# A minibinder against the phage gp6-like head-tail connector protein

A phenylalanine stands out from a helix of the target, the phage gp6-like head-tail connector protein, amid positively charged lysines and arginines. The starting design, an 81-residue minibinder, surrounds its ring with side chains from helices 2 and 3.

Target sequence: MPSVTADQIRKRLGLTAADISDEDVLAFRDEAAAWLSEEIDKTLNAEDCTEAEANAIRNLAAIYCYCKVSGGSAVGLDFSVGDLRVSPNAGKQLEFLKGQVERFIARHKRFGIIFSEAP

Starting binder: MSKKEKKRRKEFKKALKKAEKRAEKIKKKIKSFEDLIELQKILNKNYPPDSDAYEENLEKAMEIEKVIDTLMDKYEDDFNS

Predicted structure:
């Protein structure tokens, strides 16, 4: 069963350990997992989850980390990016990851708990 | 089945085949994050995850989703280079 690591989260948006510590990344990971758990009515364990669940947690945690590093903020899927770390396509990248999370939520609300455990 | 419903299903199947061809072109030529965005647009428009279209075409939709995941890994490697 996959485990969502700090390195995986950083890589999604090109962050390094110098940008954000393991401690801070894992705190955002757990926040993302908790928020997603509420949205799909299933307790997600970022250290033992399906590939689909791991991908959703990783993507959302990456958004949270990037917002923090850039001087912005995020609550759930509502986020604003600061200017401290600028990429020409940062907004598109973040909207893409948000879209992946939204697709995951929609799938899991439709299929329920039984289908959320199948591949 | 009514004539209107039969026409809707035919047009829907035509749209799905067009989306599949477009996704296959992108899969073979992907060079940038913009191509990942285009694949996501194809999924959302033609294979909405909470729809009968998704369930009826699950194998195709999941194949596109897997391609996106694989290309995200490649994108990350390029971004970190």
């Amino acid at each position: 069963m996959p485990s969502v690591t700090a390195d995986q989260i950083r890589k999604r948006l090109g962050l390094t350990a110098a940008d954000i510590s393991d401690e801070d990344v894992l705190a955002f990971r757990d926040e993302a997992a908790a928020w997603l758990s509420e949205e799909i009515d299933k307790t997600l364990n970022a250290e033992d989850c399906t590939e689909a669940e791991a991908n959703a947690i990783r993507n959302l945690a990456a958004i949270y980390c990037y917002c923090k590093v850039s001087g912005g903020s995020a609550v759930g899927l509502d986020f604003s990016v600061g200017d401290l770390r600028v990429s020409p396509n940062a907004g598109k990248q973040l909207e893409f990851l948000k879209g992946q999370v939204e697709r995951f939520i929609a799938r899991h609300k439709r299929f329920g708990i039984i289908f959320s455990e199948a591949p | 089945m009514s004539k209107k419903e039969k026409k809707r299903r035919k047009e829907f199947k035509k749209a799905l085949k067009k989306a599949e061809k477009r996704a296959e072109k992108i899969k073979k030529k992907i060079k940038s994050f913009e191509d990942l965005i285009e694949l996501q647009k194809i999924l959302n428009k033609n294979y909405p995850p909470d729809s009968d279209a998704y369930e009826e075409n699950l194998e195709k939709a999941m194949e596109i989703e897997k391609v996106i995941d694989t290309l995200m890994d490649k994108y990350e490697d390029d971004f970190n280079s």

Every structure and binding outcome here comes from computation, not from experiment. Each candidate introduces mutations into the running best binder, and they carry forward only if the prediction improves.

## Around target Phe96

Suppose isoleucine 37 were mutated to aspartate. What would happen to binding?

Little change is predicted, and the starting design stays. Binder Ile37, on helix 2, rests against target Lys92 and Phe96. Aspartate keeps only the Phe96 contact, but new contacts from helix 3 may compensate.

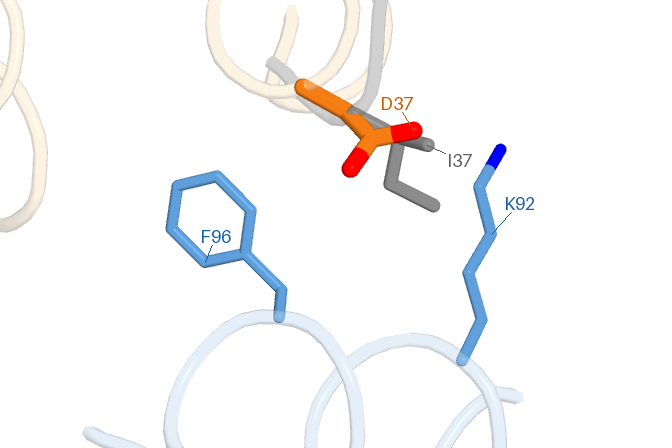
Isoleucine 37 to aspartate beside target Lys92 and Phe96, with the old side chain gray, the new one orange and target residues blue. Dashes in these pictures mark polar contacts in a single prediction; a bond that most other predictions lack is treated as absent in the text.

Is isoleucine 37 to arginine expected to enhance or reduce affinity?

It is expected to reduce it, and the candidate cannot be placed reliably on the target. Since aspartate is tolerated here, polarity alone is an unlikely cause. Arginine's length, or its positive charge near target Lys92, may be responsible.

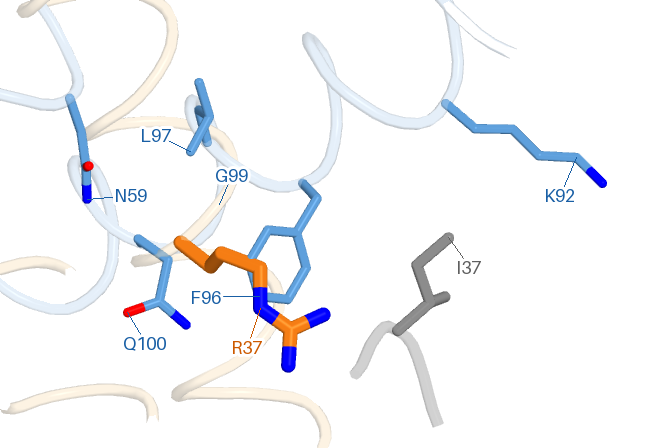
Isoleucine 37 to arginine, overlaid on the earlier pose near target Lys92 and Phe96.

## Near target Lys11

Do tyrosine 75 to phenylalanine and glutamate 76 to arginine together sacrifice binding strength?

No, predicted strength improves, and both helix 3 mutations carry forward. Binder position 75 makes no lasting target contact with either ring, and position 76 lies against target Lys11 with either charge. These contacts do not explain the gain, although binder Phe12 now reaches target Phe115.

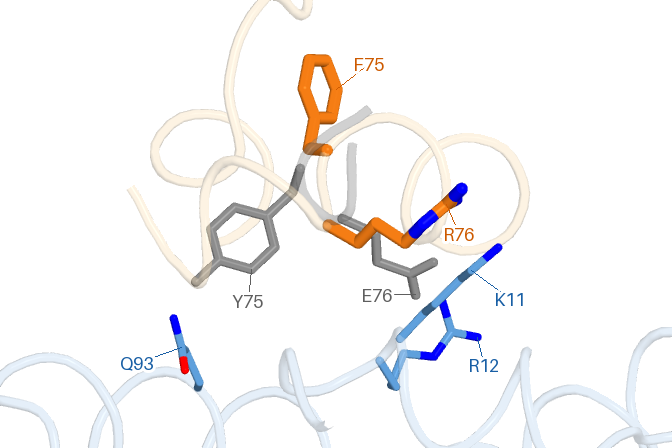
Tyrosine 75 to phenylalanine and glutamate 76 to arginine, with target Lys11, Arg12 and Gln93.

## The hydrophobic center and its borders

Would a candidate with tyrosine 47 to aspartate and methionine 72 to leucine bind less well than the running best?

Yes, it is predicted to bind far less well, and no dependable pose emerges. Binder Tyr47, in a loop, hydrogen-bonds through its backbone to target Arg103, while binder Met72 on helix 3 meets target Arg12, Phe96, Leu97 and Gln100. Losing the ring might unsettle the loop, but neither mutation is tested alone.

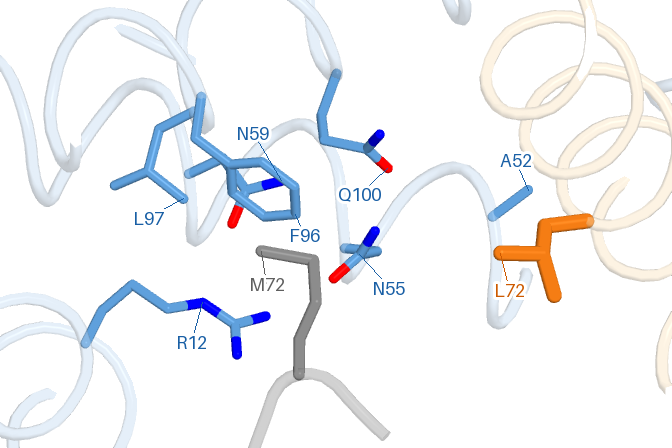
Methionine 72 to leucine, overlaid on the earlier pose near target Arg12, Phe96, Leu97 and Gln100.

What happens to affinity with leucine 36 to phenylalanine and aspartate 52 to histidine?

Predicted affinity falls sharply, and the binder's placement becomes uncertain. Binder Leu36 sits against target Phe96, and binder Asp52 grazes target Arg110. A larger ring could crowd the center, while histidine removes a negative charge beside an arginine. Either may contribute.

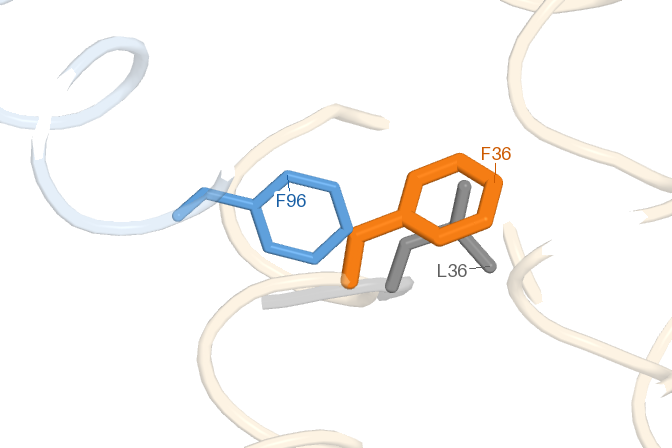
Leucine 36 to phenylalanine beside target Phe96.

Is the interaction likely to be reinforced by glutamate 34 to aspartate with methionine 72 to leucine?

Yes, the predicted gain is large, and this candidate becomes the running best. On helix 2, binder Glu34 only brushes target Lys92, whereas Asp34 forms a salt bridge with it. Binder Leu72 keeps target Arg12, Phe96 and Leu97 but leaves Gln100. The binder also shifts, trading contacts elsewhere, so the credit belongs to the pair. Leucine's acceptance here casts suspicion on Asp47 in its earlier pairing.

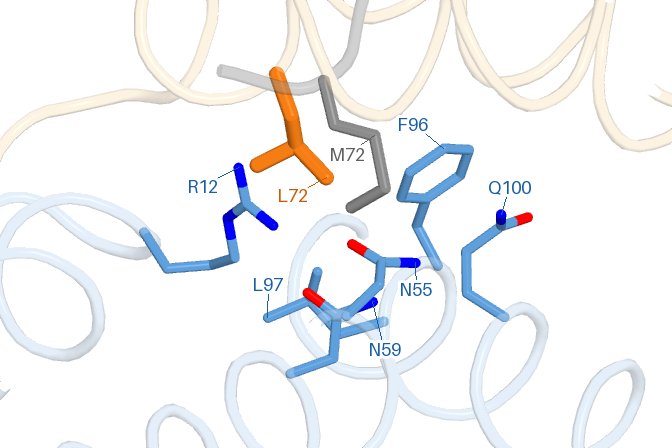
Methionine 72 to leucine among target Arg12, Phe96, Leu97 and Gln100.

## Along binder helix 3

Suppose phenylalanine 79 were mutated to methionine. How would binding respond?

It is predicted to weaken. Binder Phe79 nestles among target Leu15, Asp19, Tyr66, Val69 and Arg85, with a backbone hydrogen bond to Gly14. Methionine holds no steady contact, suggesting that this partly hydrophobic patch suits a broad, rigid ring better than a flexible chain.

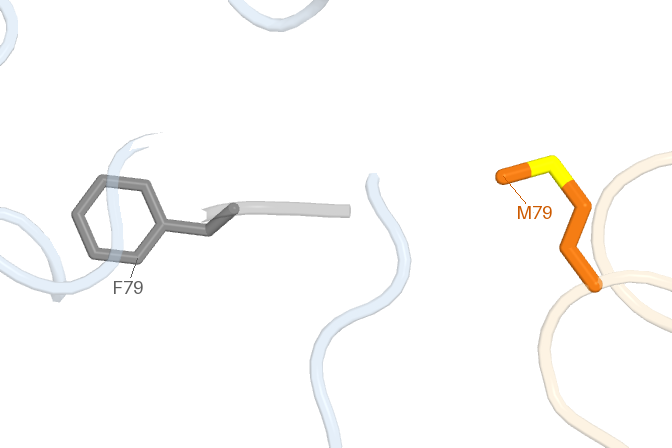
Phenylalanine 79 to methionine, with the old binder overlaid on the new pose and no target residue close enough to draw.

Are tyrosine 54 to glutamate and aspartate 78 to glutamine expected to enhance or reduce affinity?

They are expected to reduce it. Binder Tyr54 leans on target Arg107, and glutamate keeps that contact while adding salt bridges to target Arg103 and Arg107. Binder position 78 skims target Gly14 and Ser87 either way. The contacts leave the loss unexplained, though salt bridges do not always repay the cost of stripping water from charges.

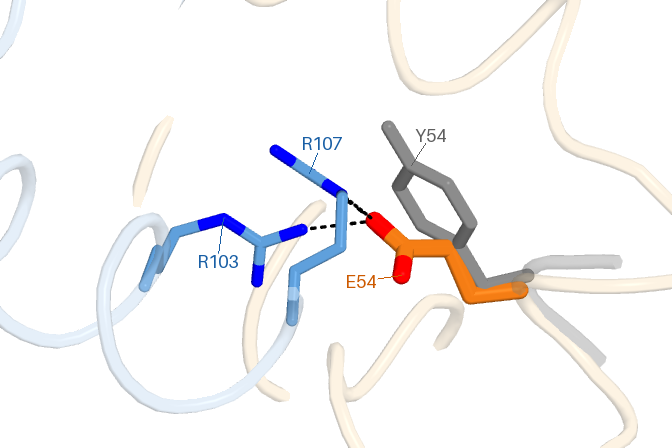
Tyrosine 54 to glutamate beside target Arg103 and Arg107.

Does leucine 72 to phenylalanine with aspartate 78 to glutamate sacrifice binding strength?

Yes, modelled strength drops. Binder Phe72 meets the same target residues as leucine, while Glu78 loses aspartate's faint contacts. Binder Asp77 and Phe79 lose hydrogen bonds to target Asn89 and Gly14, respectively, so either larger side chain may disturb the end of the helix.

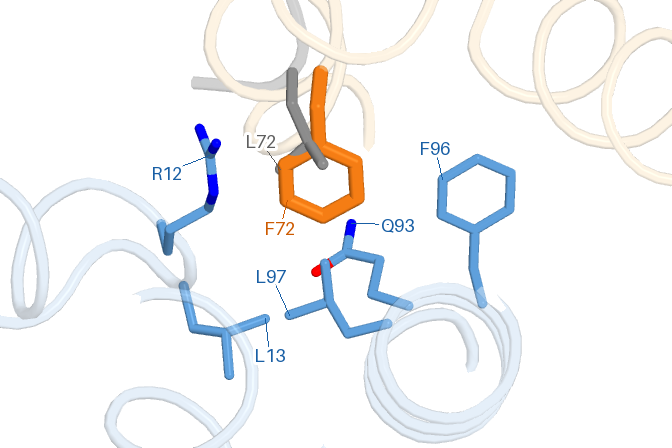
Leucine 72 to phenylalanine among target Arg12, Phe96 and Leu97.

Would a candidate with isoleucine 68 to tyrosine and aspartate 73 to tryptophan bind less well than the running best?

Yes, far less well in the prediction, with no trustworthy pose. Binder Ile68 touches target Phe96, and binder Asp73 forms a salt bridge with target Arg12. Two bulky rings may overfill this region, and tryptophan cannot replace the charge.

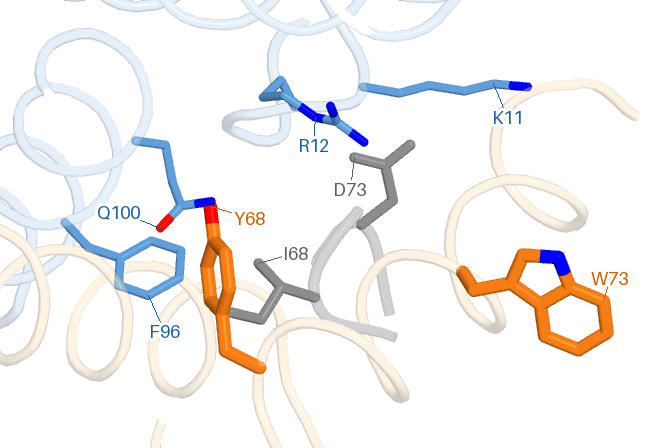
Isoleucine 68 to tyrosine and aspartate 73 to tryptophan, overlaid on the earlier pose near target Lys11, Arg12 and Phe96.

What happens to affinity with glutamate 65 to aspartate and asparagine 80 to serine?

Computed affinity falls. Binder Glu65 pairs with target Arg103, and aspartate pairs with Arg107 as well. However, binder Asn80 rests on target Arg85, whereas serine only grazes target Asp19, and binder Phe79 loses Arg85 too. Those losses may outweigh the added salt bridge.

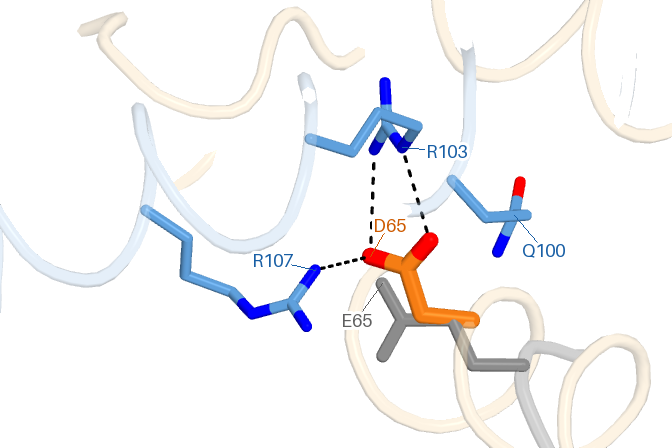
Glutamate 65 to aspartate near target Gln100, Arg103 and Arg107.

Is the interaction likely to be reinforced by aspartate 78 to glutamate with phenylalanine 79 to methionine?

No, it is predicted to be severely undermined. Binder Met79 leaves the ring's patch for target Ser87, Asn89 and Gln93, and binder Glu78 scarcely reaches target Asn89. The decline exceeds that of Met79 alone, suggesting that Glu78 adds a cost.

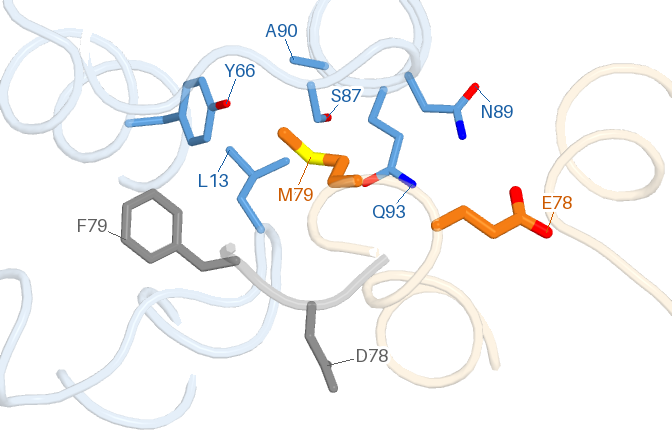
Aspartate 78 to glutamate and phenylalanine 79 to methionine near target Ser87, Asn89 and Gln93, with the old binder overlaid on the new pose.

## Between target Phe96 and Arg12

Suppose phenylalanine 33 to isoleucine and arginine 76 to glutamate were introduced. What would happen to binding?

It is predicted to weaken greatly. Binder Phe33 covers target Gln93 and Phe96, but isoleucine only brushes Phe96. Binder Arg76 hydrogen-bonds to the backbone of target Lys11 and lies along Arg12 and Leu13, whereas glutamate merely rests against Lys11. The pose shifts, and either loss could matter.

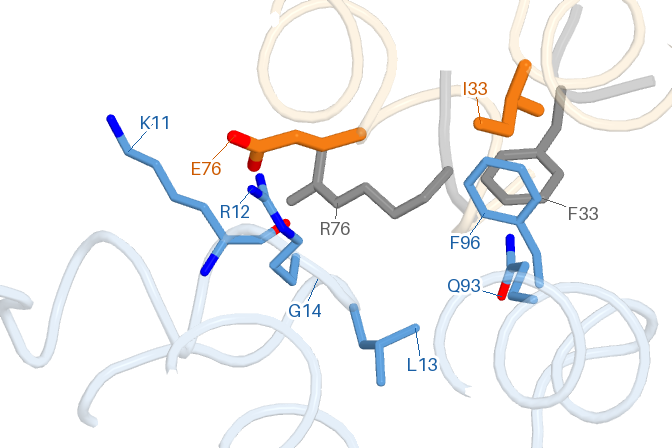
Phenylalanine 33 to isoleucine and arginine 76 to glutamate, with target Lys11, Arg12, Leu13, Gln93 and Phe96.

Is aspartate 69 to glutamate expected to enhance or reduce affinity?

It is expected to enhance it, and the mutation carries forward. On helix 3, binder Asp69 forms salt bridges with target Arg12 and Arg58, yet glutamate only skims target Asn55. The gain may arise on binder helix 1, where Phe12, Lys13 and Leu16 newly engage target Ile114, Glu117 and Pro119, respectively.

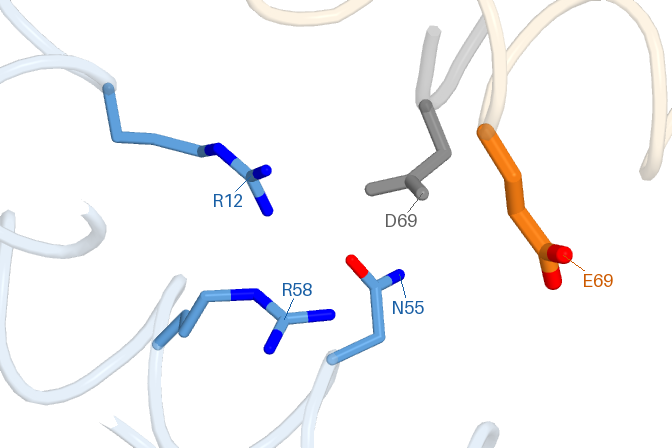
Aspartate 69 to glutamate near target Arg12, Asn55 and Arg58.

## The flanks of the interface

Does glutamate 55 to lysine sacrifice binding strength?

Yes, much predicted strength is lost. Binder Glu55, early in helix 3, lies against target Phe111, while lysine finds no stable partner. The binder shifts, and its Phe12 leaves target Ile114 and Phe115. Repulsion from nearby target Arg110 is a plausible cause.

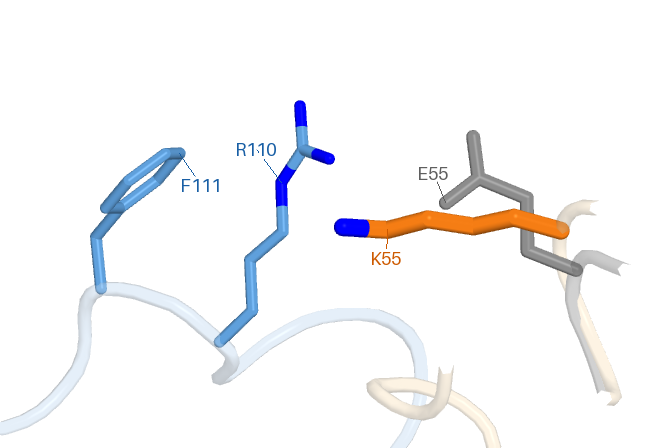
Glutamate 55 to lysine beside target Arg110 and Phe111.

Would a candidate with proline 48 to tyrosine and phenylalanine 79 to serine bind less well than the running best?

Yes, it is modelled to bind far less well. Binder loop position 48 grazes target Arg103 either way. Binder Phe79 sits against target Tyr66, but serine only brushes target Asn89. The pose shifts, again costing the binder's Phe12 contacts. Losing the ring, proline's rigidity or both could be responsible.

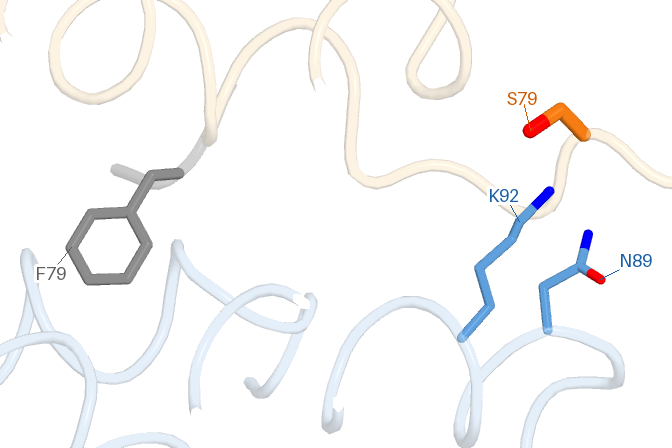
Phenylalanine 79 to serine near target Asn89 and Lys92, with the old binder overlaid on the new pose.

## The whole interface

The overall best design carries Asp34, Glu69, Leu72, Phe75 and Arg76. It is predicted to bind far better than the start, with a confidently modelled interface.

Final binder: MSKKEKKRRKEFKKALKKAEKRAEKIKKKIKSFDDLIELQKILNKNYPPDSDAYEENLEKAMEIEKVIETLLDKFRDDFNS

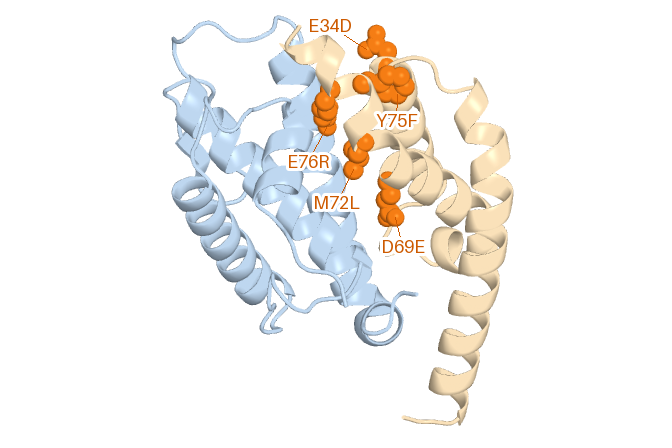
The final complex, with the target pale blue, the binder pale orange and side chains that differ from the start as orange spheres.

The predictions favor a hydrophobic collar around target Phe96, built from binder Phe33, Leu36, Ile68 and Leu72. Around it, acidic binder residues meet the target's positive charges: Asp34 with Lys92, Asp52 with Arg110, Glu65 with Arg103 and Arg107, and Asp73 with Arg12. On the flanks, they favor binder Phe79 against target Tyr66, binder Glu55 beside target Phe111, and helix 1 along the target's tail. At binder position 69, glutamate is preferred to aspartate despite lost salt bridges.

They disfavor arginine at binder position 37, lysine at 55 and loss of the ring at 79. Adding aromatic bulk to the collar also looks unfavorable, although that evidence comes only from paired mutations.